Designing an antibody against TDRD12

The target is the putative ATP-dependent RNA helicase TDRD12 from Bombyx mori.

Target sequence: LSKPKICWSQNKNTVKLKILIAGIEDYKLKIEDRAVAFSANHCDVEYGFKLELYGVVDVNKSRHSNKGQYVLVTMTKLMCRNWLALT

Starting antibody Fv, with each chain numbered sequentially: VH: QVQLVQSGAEVKKPGASVKVSCKAFGYTFTGYFMHWVRQAPGQGLEWVGWINPNSGYTKYAQKFQGRVTMTRDTSISTAYMELSRLRSDDTAVYYCARWDEDWDFGAFDIWGQGTMVTVSS VL: DIQMTQSPSSVSASVGDRVTIACRASQDISSYLNWYQQRPGKAPQLLIYAASSLQSGVPSRFSGSGSGTDFTLTINSLQPEDFATYYCQQYDSFPYTFGGGTKLEIK

Predicted complex (target, then binder):
């Protein structure tokens, strides 16, 4: 199972995660209180990962979308403070 | 100076193919995805597809899948769009446009001048 | 696919007027919306990105606002060179889609 390249950023309210797979057609993404899981089959490669997050997120105020050049995951923090790391 | 210069107007018959070129100046060609957008006379803008000039990877809008091919030649900083089995409703101005993105905010910041493709019997 | 609905489809106004153009997305697109200006016979040009950020070199009489599903382009003190068609474009979700355009005619 291949692990896609990821990068991330934050402000006090949100954490944004880029999953750097361009042109993806289908993927599965699950956001939990303290975890995010990703899987996809793209160009005959199976991708997947699960990250255990540094902090707690509000699942109902979190979203994801295929932005073309990457999948963007936007997670709303439950506590409005900077995380020391993604995980 | 950053610009995109496209090949000249084309007149084609139904069933033919057309290949439009788009030469990039003043920036690192392989650093930005190149998109193609078309505009039928008197109509709005319609996305056709993209190419990553670095890898050659392409993605096309569903309605063009199977009829469009996007390529590039990095040695001359030029992108190409070829559309086959032309129909009269393919008559449009075809634009190349550079997608520039700062982390998660992007836009088509540079457009070619457009190439008119007329398909008539 | 996300549908982008622009209104009005056309508007006539006088030099010096304030004009407002609306763009509505069929689903929440956050602030992932751009505005382009297309003068007759010319390619589109980027005007506003990220819903409200003015592209370099664009006059300050242009402004954008909104987030979620409802967005607005405003032109204060309309000038003769603003005679053009304006398009919104979303890039929250692939494929990228454009609004149908708003043609601004100057009396």
């Amino acid at each position: 199972l291949s692990k896609p390249k990821i990068c991330w950023s934050q402000n006090k309210n949100t954490v944004k995660l880029k999953i750097l797979i361009a042109g993806i057609e289908d993927y599965k993404l699950k956001i939990e209180d303290r975890a995010v899981a990703f899987s996809a089959n793209h160009c005959d490669v199976e991708y997947g990962f699960k990250l255990e997050l540094y902090g707690v997120v509000d699942v109902n105020k979190s979203r994801h979308s295929n932005k073309g050049q990457y999948v963007l995951v936007t997670m709303t923090k439950l506590m409005c403070r900077n995380w020391l790391a993604l995980t | 100076q950053v610009q995109l210069v496209q090949s000249g107007a084309e007149v084609k018959k139904p069933g033919a193919s057309v290949k439009v070129s788009c030469k990039a100046f003043g920036y690192t060609f392989t650093g930005y995805f190149m998109h193609w957008v078309r505009q039928a006379p008197g109509q709005g803008l319609e996305w056709v597809g993209w190419i990553n000039p670095n890898s050659g990877y392409t993605k096309y809008a569903q309605k063009f899948q199977g009829r469009v091919t996007m390529t590039r030649d990095t040695s001359i900083s030029t992108a190409y769009m070829e559309l086959s089995r032309l129909r009269s409703d393919d008559t449009a101005v075809y634009y190349c446009a550079r997608w520039d993105e700062d982390w998660d905010f992007g836009a088509f910041d540079i457009w070619g001048q457009g190439t008119m493709v007329t398909v008539s019997s | 696919d996300i549908q982008m609905t622009q209104s009005p489809s056309s508007v006539s106004a006088s030099v010096g007027d304030r004009v407002t153009i609306a763009c509505r997305a069929s689903q929440d697109i956050s602030s992932y919306l751009n505005w382009y200006q297309q003068r007759p016979g010319k390619a589109p040009q980027l005007l506003i990105y990220a819903a409200s950020s003015l592209q370099s070199g664009v006059p300050s009489r242009f402004s954008g606002s909104g987030s979620g599903t409802d967005f607005t382009l405003t032109i204060n003190s309309l000038q003769p060179e603003d005679f053009a068609t304006y398009y919104c474009q979303q890039y929250d979700s692939f494929p990228y889609t454009f609004g149908g355009g708003t043609k601004l005619e100057i009396k």

Every structure and every effect on binding described here is predicted by computation rather than measured.

What happens on mutating heavy Asp104 to Trp in CDR-H3 and light Tyr32 to Ile in CDR-L1? The calculation strongly disfavors the variant, so the starting design remains the current lead. Heavy Asp104 forms a salt bridge with target Lys16, and light Tyr32 rests against target Lys67 and Leu72. With that charge and that ring replaced, the model cannot place the antibody reliably. Either mutation could be responsible.

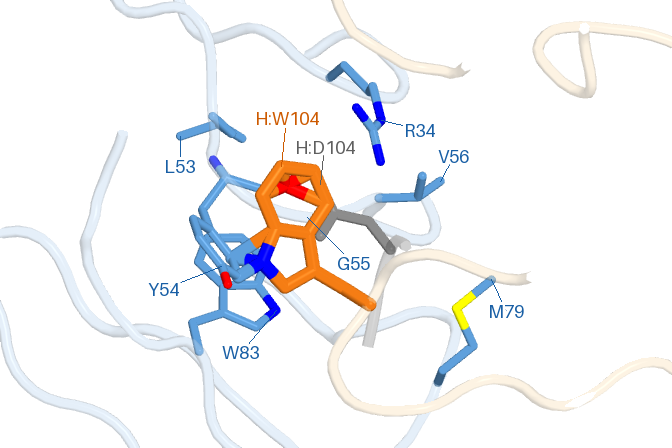
Heavy Asp104 to Trp, with the old binder laid onto the new pose, shows the old side chain in gray, the new in orange, and target residues including Arg34, Tyr54 and Trp83 in blue. These views use one predicted model apiece and draw its polar contacts as dashes; the text counts only contacts that most of the models share.

How does the design fare with heavy Phe33 to Tyr in CDR-H1 and light Ala50 to Glu in CDR-L2? By the model, it is about as likely to bind, and neither mutation is kept. Heavy Phe33 touches target Ala22 and Gln69, whereas the tyrosine retains only Gln69. Light position 50 makes no consistent contact with either side chain.

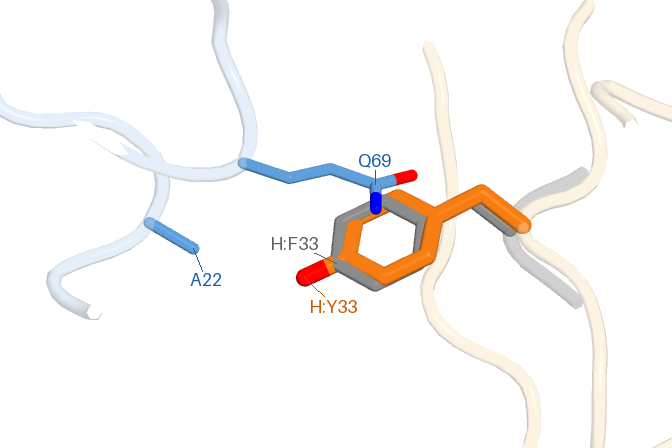
Heavy Phe33 to Tyr is shown with target Ala22 and Gln69.

What if heavy Phe33 to Tyr comes with light Ala50 to Trp instead? This pair is favored by the calculation and becomes the current lead. Heavy Tyr33 again touches only target Gln69, and light Trp50 has no stable partner. Elsewhere, heavy Tyr57 gains packing and a hydrogen bond with target Ala22, while backbone hydrogen bonds from heavy Trp103 to target Lys18 and from light Asp28 to target Arg63 disappear. Only light position 50 distinguishes this variant from the previous one, so its influence may be indirect.

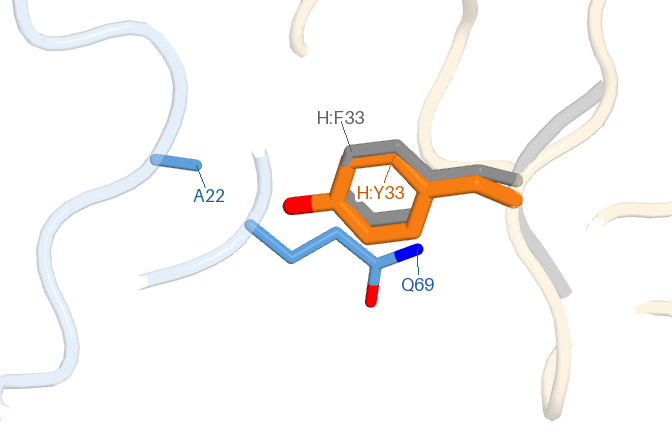
Heavy Phe33 to Tyr appears beside target Ala22 and Gln69.

What comes of heavy Phe105 to Tyr in CDR-H3, together with reverting light Trp50 to Ala? The model finds binding slightly more likely, and both mutations enter the current lead. Heavy Tyr105 brushes target Lys16, where the phenylalanine had no consistent contact, and the two backbone hydrogen bonds just lost return. Other contacts drop out, leaving the source of the small gain unclear, but light Trp50 appears dispensable here.

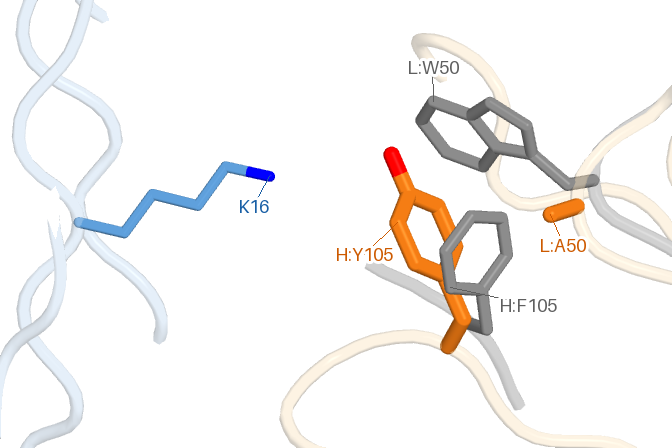
Heavy Phe105 to Tyr and light Trp50 to Ala are shown with target Lys16.

What is the effect of heavy Tyr105 to Phe with light Ser30 to Asn in CDR-L1? The calculation has no real preference, and the current lead stands. The faint contact between heavy position 105 and target Lys16 vanishes, while light position 30 grazes target Arg63 as either serine or asparagine. Both positions seem peripheral enough to tolerate similar side chains.

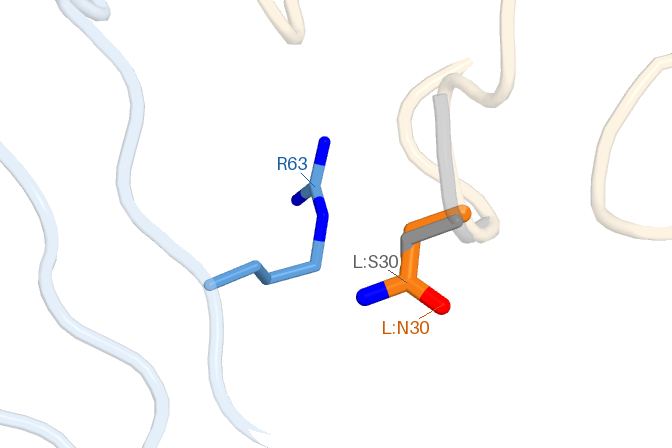
Light Ser30 to Asn is drawn beside target Arg63.

What does heavy Tyr33 to Trp do on its own? It makes binding more likely, by the model, and joins the current lead. Where tyrosine touched only target Gln69, tryptophan spans target Ala22 and Gln69 and hydrogen-bonds to the latter. Light Asp28 also gains a salt bridge with target Arg63. This single mutation earns the credit, plausibly because its broad indole ring covers more surface while offering a hydrogen-bond donor.

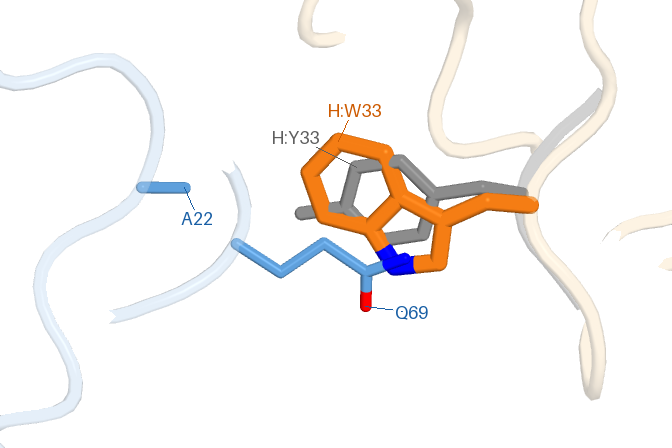
Heavy Tyr33 to Trp is shown with target Ala22 and Gln69.

How do heavy Trp33 to Tyr, heavy Tyr105 to Phe and light Ser93 to Thr in CDR-L3 fare together? They are slightly disfavored by the calculation and are set aside. Heavy position 33 gives up target Ala22 and the hydrogen bond to target Gln69. Heavy Phe105 still skims target Lys16, and light Thr93, like serine, only just reaches target Ser65 and Asn66. Losing the tryptophan is the likeliest cost.

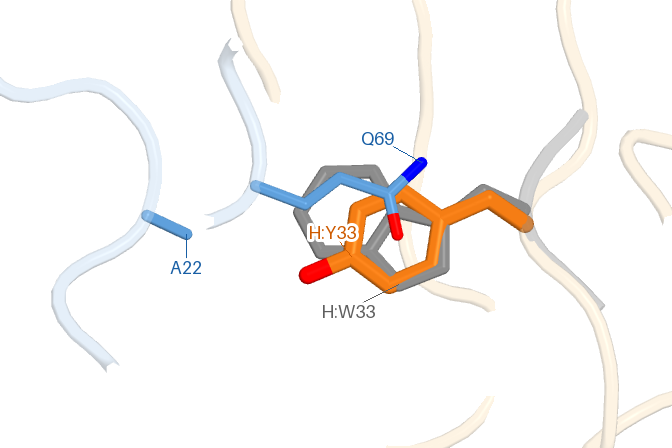
Heavy Trp33 to Tyr is drawn with target Ala22 and Gln69.

And heavy Trp33 to Tyr paired with heavy Tyr105 to Leu? The model rates this variant a little less likely to bind, so the current lead is unchanged. Heavy Tyr33 keeps only its packing against target Gln69, and heavy Leu105 loses the marginal contact with target Lys16. The setback resembles the previous one, suggesting that a ring at heavy position 105 matters little.

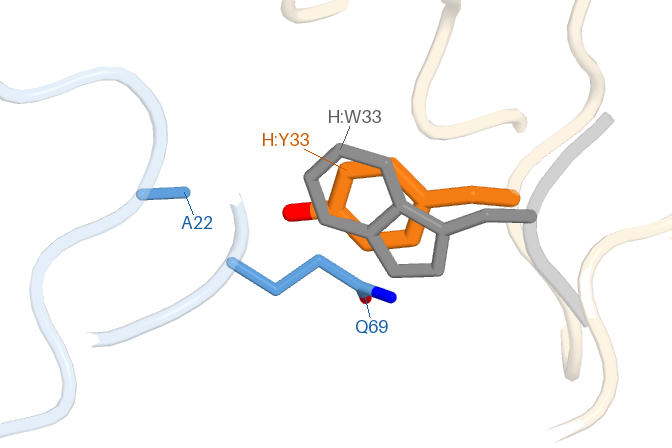
Target Ala22 and Gln69 are shown around heavy Trp33 to Tyr.

What if heavy Gly106 to Glu in CDR-H3 accompanies heavy Trp33 to Tyr and heavy Tyr105 to Phe? The calculation disfavors the combination, and it is dropped. Heavy Tyr33 again touches only target Gln69, and heavy Phe105 has no lasting contact. Unlike the glycine, heavy Glu106 engages the target, forming a salt bridge with Lys67 and a hydrogen bond with Tyr70. However, heavy Glu101 loses its own hydrogen bond to target Tyr70, and heavy Trp103 loses its backbone bond to target Lys18. The glutamate may win its contacts by disturbing those the loop already makes.

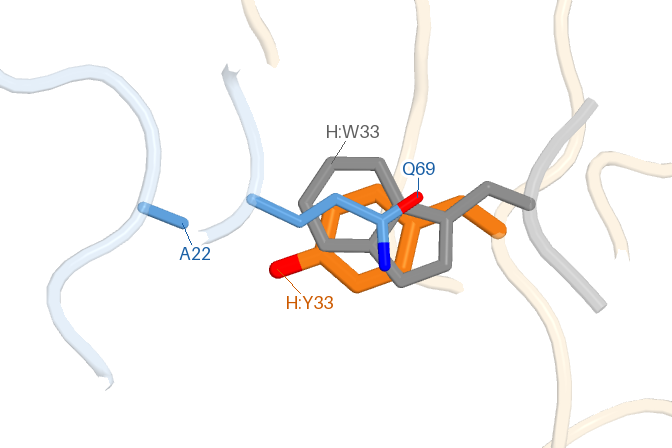
Heavy Trp33 to Tyr appears with target Ala22 and Gln69.

What about light Phe94 to Trp in CDR-L3, again with heavy Trp33 to Tyr and heavy Tyr105 to Phe? Binding is slightly less likely in the model, and the current lead stays. Light Trp94 preserves the backbone-to-backbone hydrogen bond with target Asn66 and the contact with target Gly68, and adds packing against Asn66. Heavy position 33 sheds the same contacts as before, while heavy position 105 still grazes target Lys16. Other variants with heavy Tyr33 slip similarly, so the larger light-chain ring may be roughly neutral.

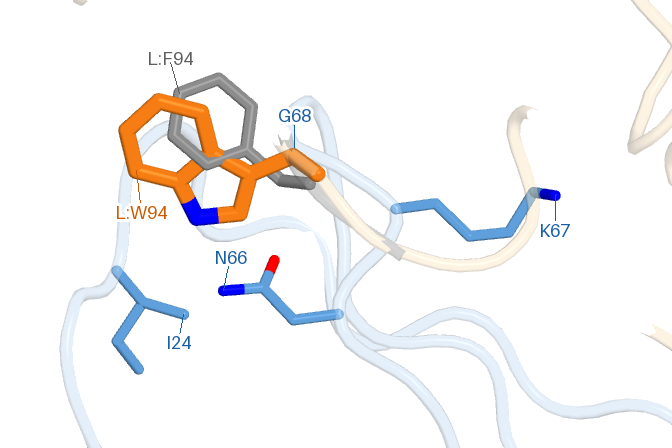
Light Phe94 to Trp is shown among target Ile24, Asn66, Lys67 and Gly68.

How does heavy Asn52 to Tyr in CDR-H2 do alongside heavy Trp33 to Tyr and heavy Tyr105 to Phe? The variant is strongly disfavored by the calculation and is discarded. Heavy position 52 has no steady hold on the target before or after. Beyond the familiar losses at heavy position 33, heavy Trp50 leaves target Gly68, but that also happened in the previous variant. Heavy Tyr52 is the natural suspect, although the contacts do not explain so large a drop.

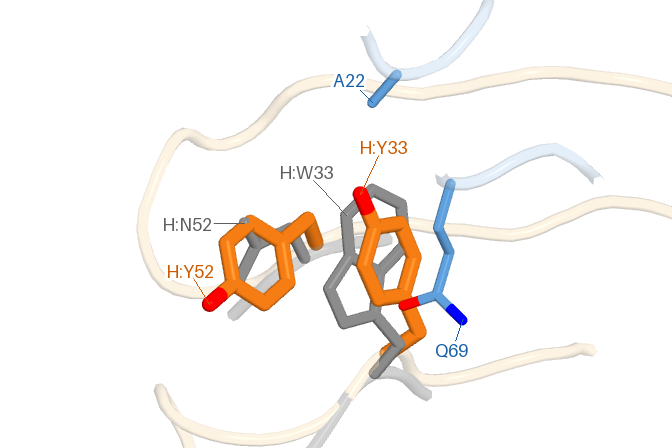
Heavy Trp33 to Tyr and heavy Asn52 to Tyr are drawn with target Ala22 and Gln69.

What follows from one mutation in each light CDR: Asp28 to Glu, Ala51 to Ser and Ser93 to Trp? The calculation slightly favors the set, which becomes the current lead. Light Trp93 lies against target Ser65 and Asn66, which serine hardly reached, and light Tyr91 gains packing against target Lys67. Light Glu28 only brushes target Arg63, losing the salt bridge and backbone hydrogen bond, and light position 51 remains without a partner. Heavy Trp33 also loses its hydrogen bond to target Gln69. The added packing may outweigh these losses, though no variant isolates it.

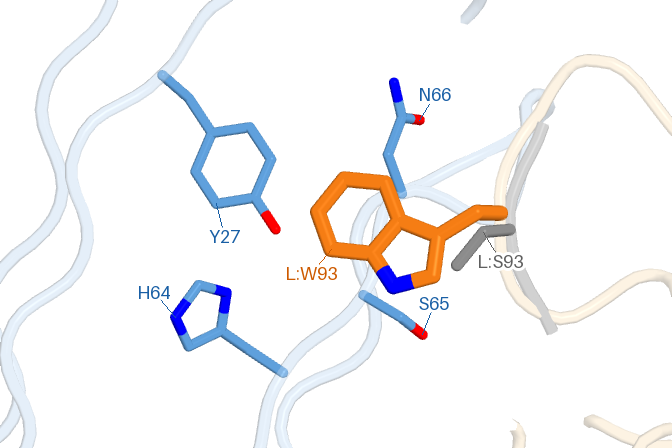
Light Ser93 to Trp is shown with target Tyr27, His64, Ser65 and Asn66.

What does heavy Trp33 to Gln do alone? By the model, the antibody is far less likely to bind, so tryptophan stays. Glutamine keeps contact with target Gln69 but not Ala22, and heavy Tyr57 shifts its packing from target Ala22 to Gly23. New hydrogen bonds from heavy Asn52 and Tyr57 do not compensate. Tyrosine at heavy position 33 also misses target Ala22 at much less cost, which suggests that the aromatic ring itself matters.

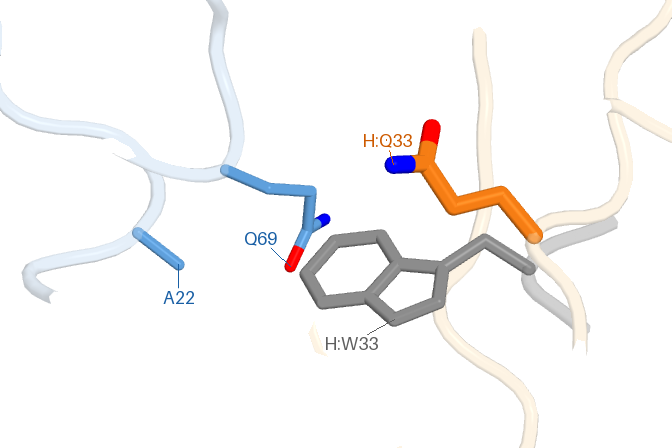
Heavy Trp33 to Gln is drawn beside target Ala22 and Gln69.

How does the design respond to heavy Tyr32 to His in CDR-H1, heavy Ser55 to Glu in CDR-H2 and heavy Tyr105 to Phe? The variant is neither favored nor disfavored by the calculation, and it is not adopted. Heavy positions 32 and 55 make no consistent target contact in either form, and heavy position 105 continues to skim target Lys16.

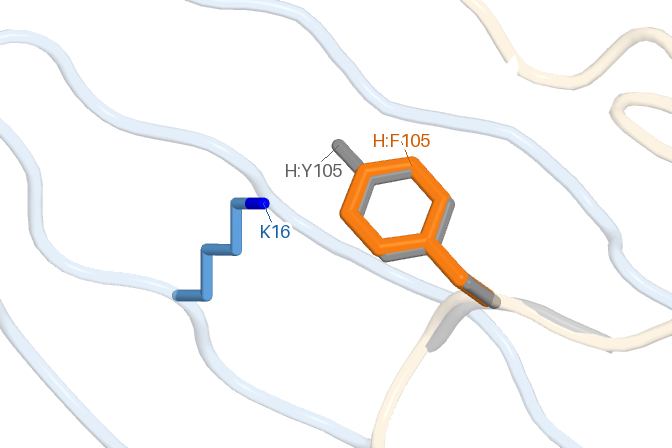
Heavy Tyr105 to Phe appears with target Lys16.

What happens with heavy Lys59 to Asp in CDR-H2, heavy Trp103 to His in CDR-H3 and light Phe94 to Asn? The model finds binding far less likely, and the current lead is retained. In that lead, heavy Lys59 forms a salt bridge with target Glu25, heavy Trp103 lies across target Cys7, Trp8, Ser9, Lys16 and Lys18, and light Phe94 covers target Gly68. The variant yields no trustworthy arrangement of the complex. Charge repulsion and lost aromatic surface are both plausible causes, but they cannot be separated.

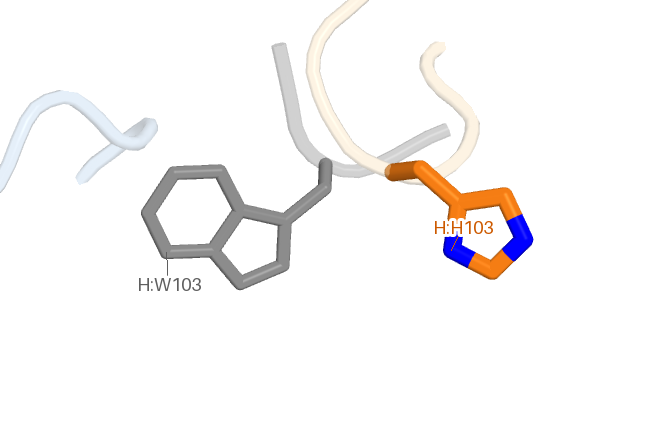
Heavy Trp103 to His is shown with the old binder laid onto the new pose and no target residue near enough to draw.

The best design overall carries heavy Phe33 to Trp and Phe105 to Tyr, plus light Asp28 to Glu, Ala51 to Ser and Ser93 to Trp. The calculation strongly favors it over the start and predicts its interface with confidence.

Final sequence: VH: QVQLVQSGAEVKKPGASVKVSCKAFGYTFTGYWMHWVRQAPGQGLEWVGWINPNSGYTKYAQKFQGRVTMTRDTSISTAYMELSRLRSDDTAVYYCARWDEDWDYGAFDIWGQGTMVTVSS VL: DIQMTQSPSSVSASVGDRVTIACRASQEISSYLNWYQQRPGKAPQLLIYASSSLQSGVPSRFSGSGSGTDFTLTINSLQPEDFATYYCQQYDWFPYTFGGGTKLEIK

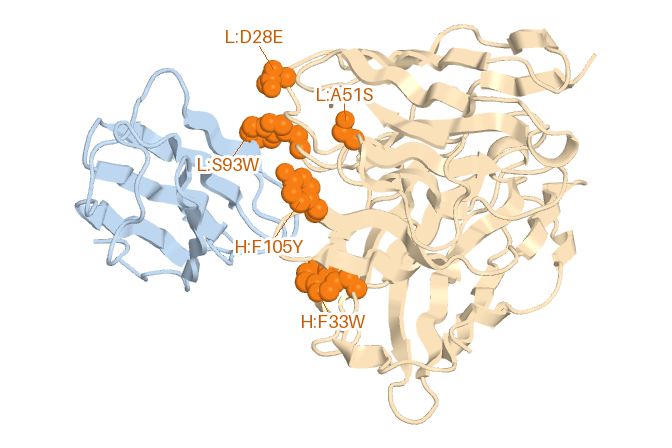
The whole final complex shows the target in pale blue, the binder in pale orange, and side chains that differ from the start as orange spheres.

Against this target, the predictions favor a large aromatic residue at heavy position 33, facing the target loop residues Ala22 and Gln69. Tryptophan there is the best-supported choice. They also favor designs that keep heavy Trp103 across the target's strands and rings at light positions 32, 94 and, tentatively, 93 along target Ser65 to Gly68.

Around these rings, the favored designs match charges: heavy Asp104 with target Lys16, heavy Lys59 with target Glu25, and light Asp92 with target Arg63. They also retain hydrogen bonds from heavy Glu101 to target Tyr70 and from light Tyr91 and Tyr96 to target Lys67. None of these binder residues is tested alone.

The predictions argue against glutamine at heavy position 33 and against replacing several central rings and charges at once. Less directly, they disfavor tyrosine at heavy position 52 and glutamate at heavy position 106, where new contacts come at the expense of existing ones.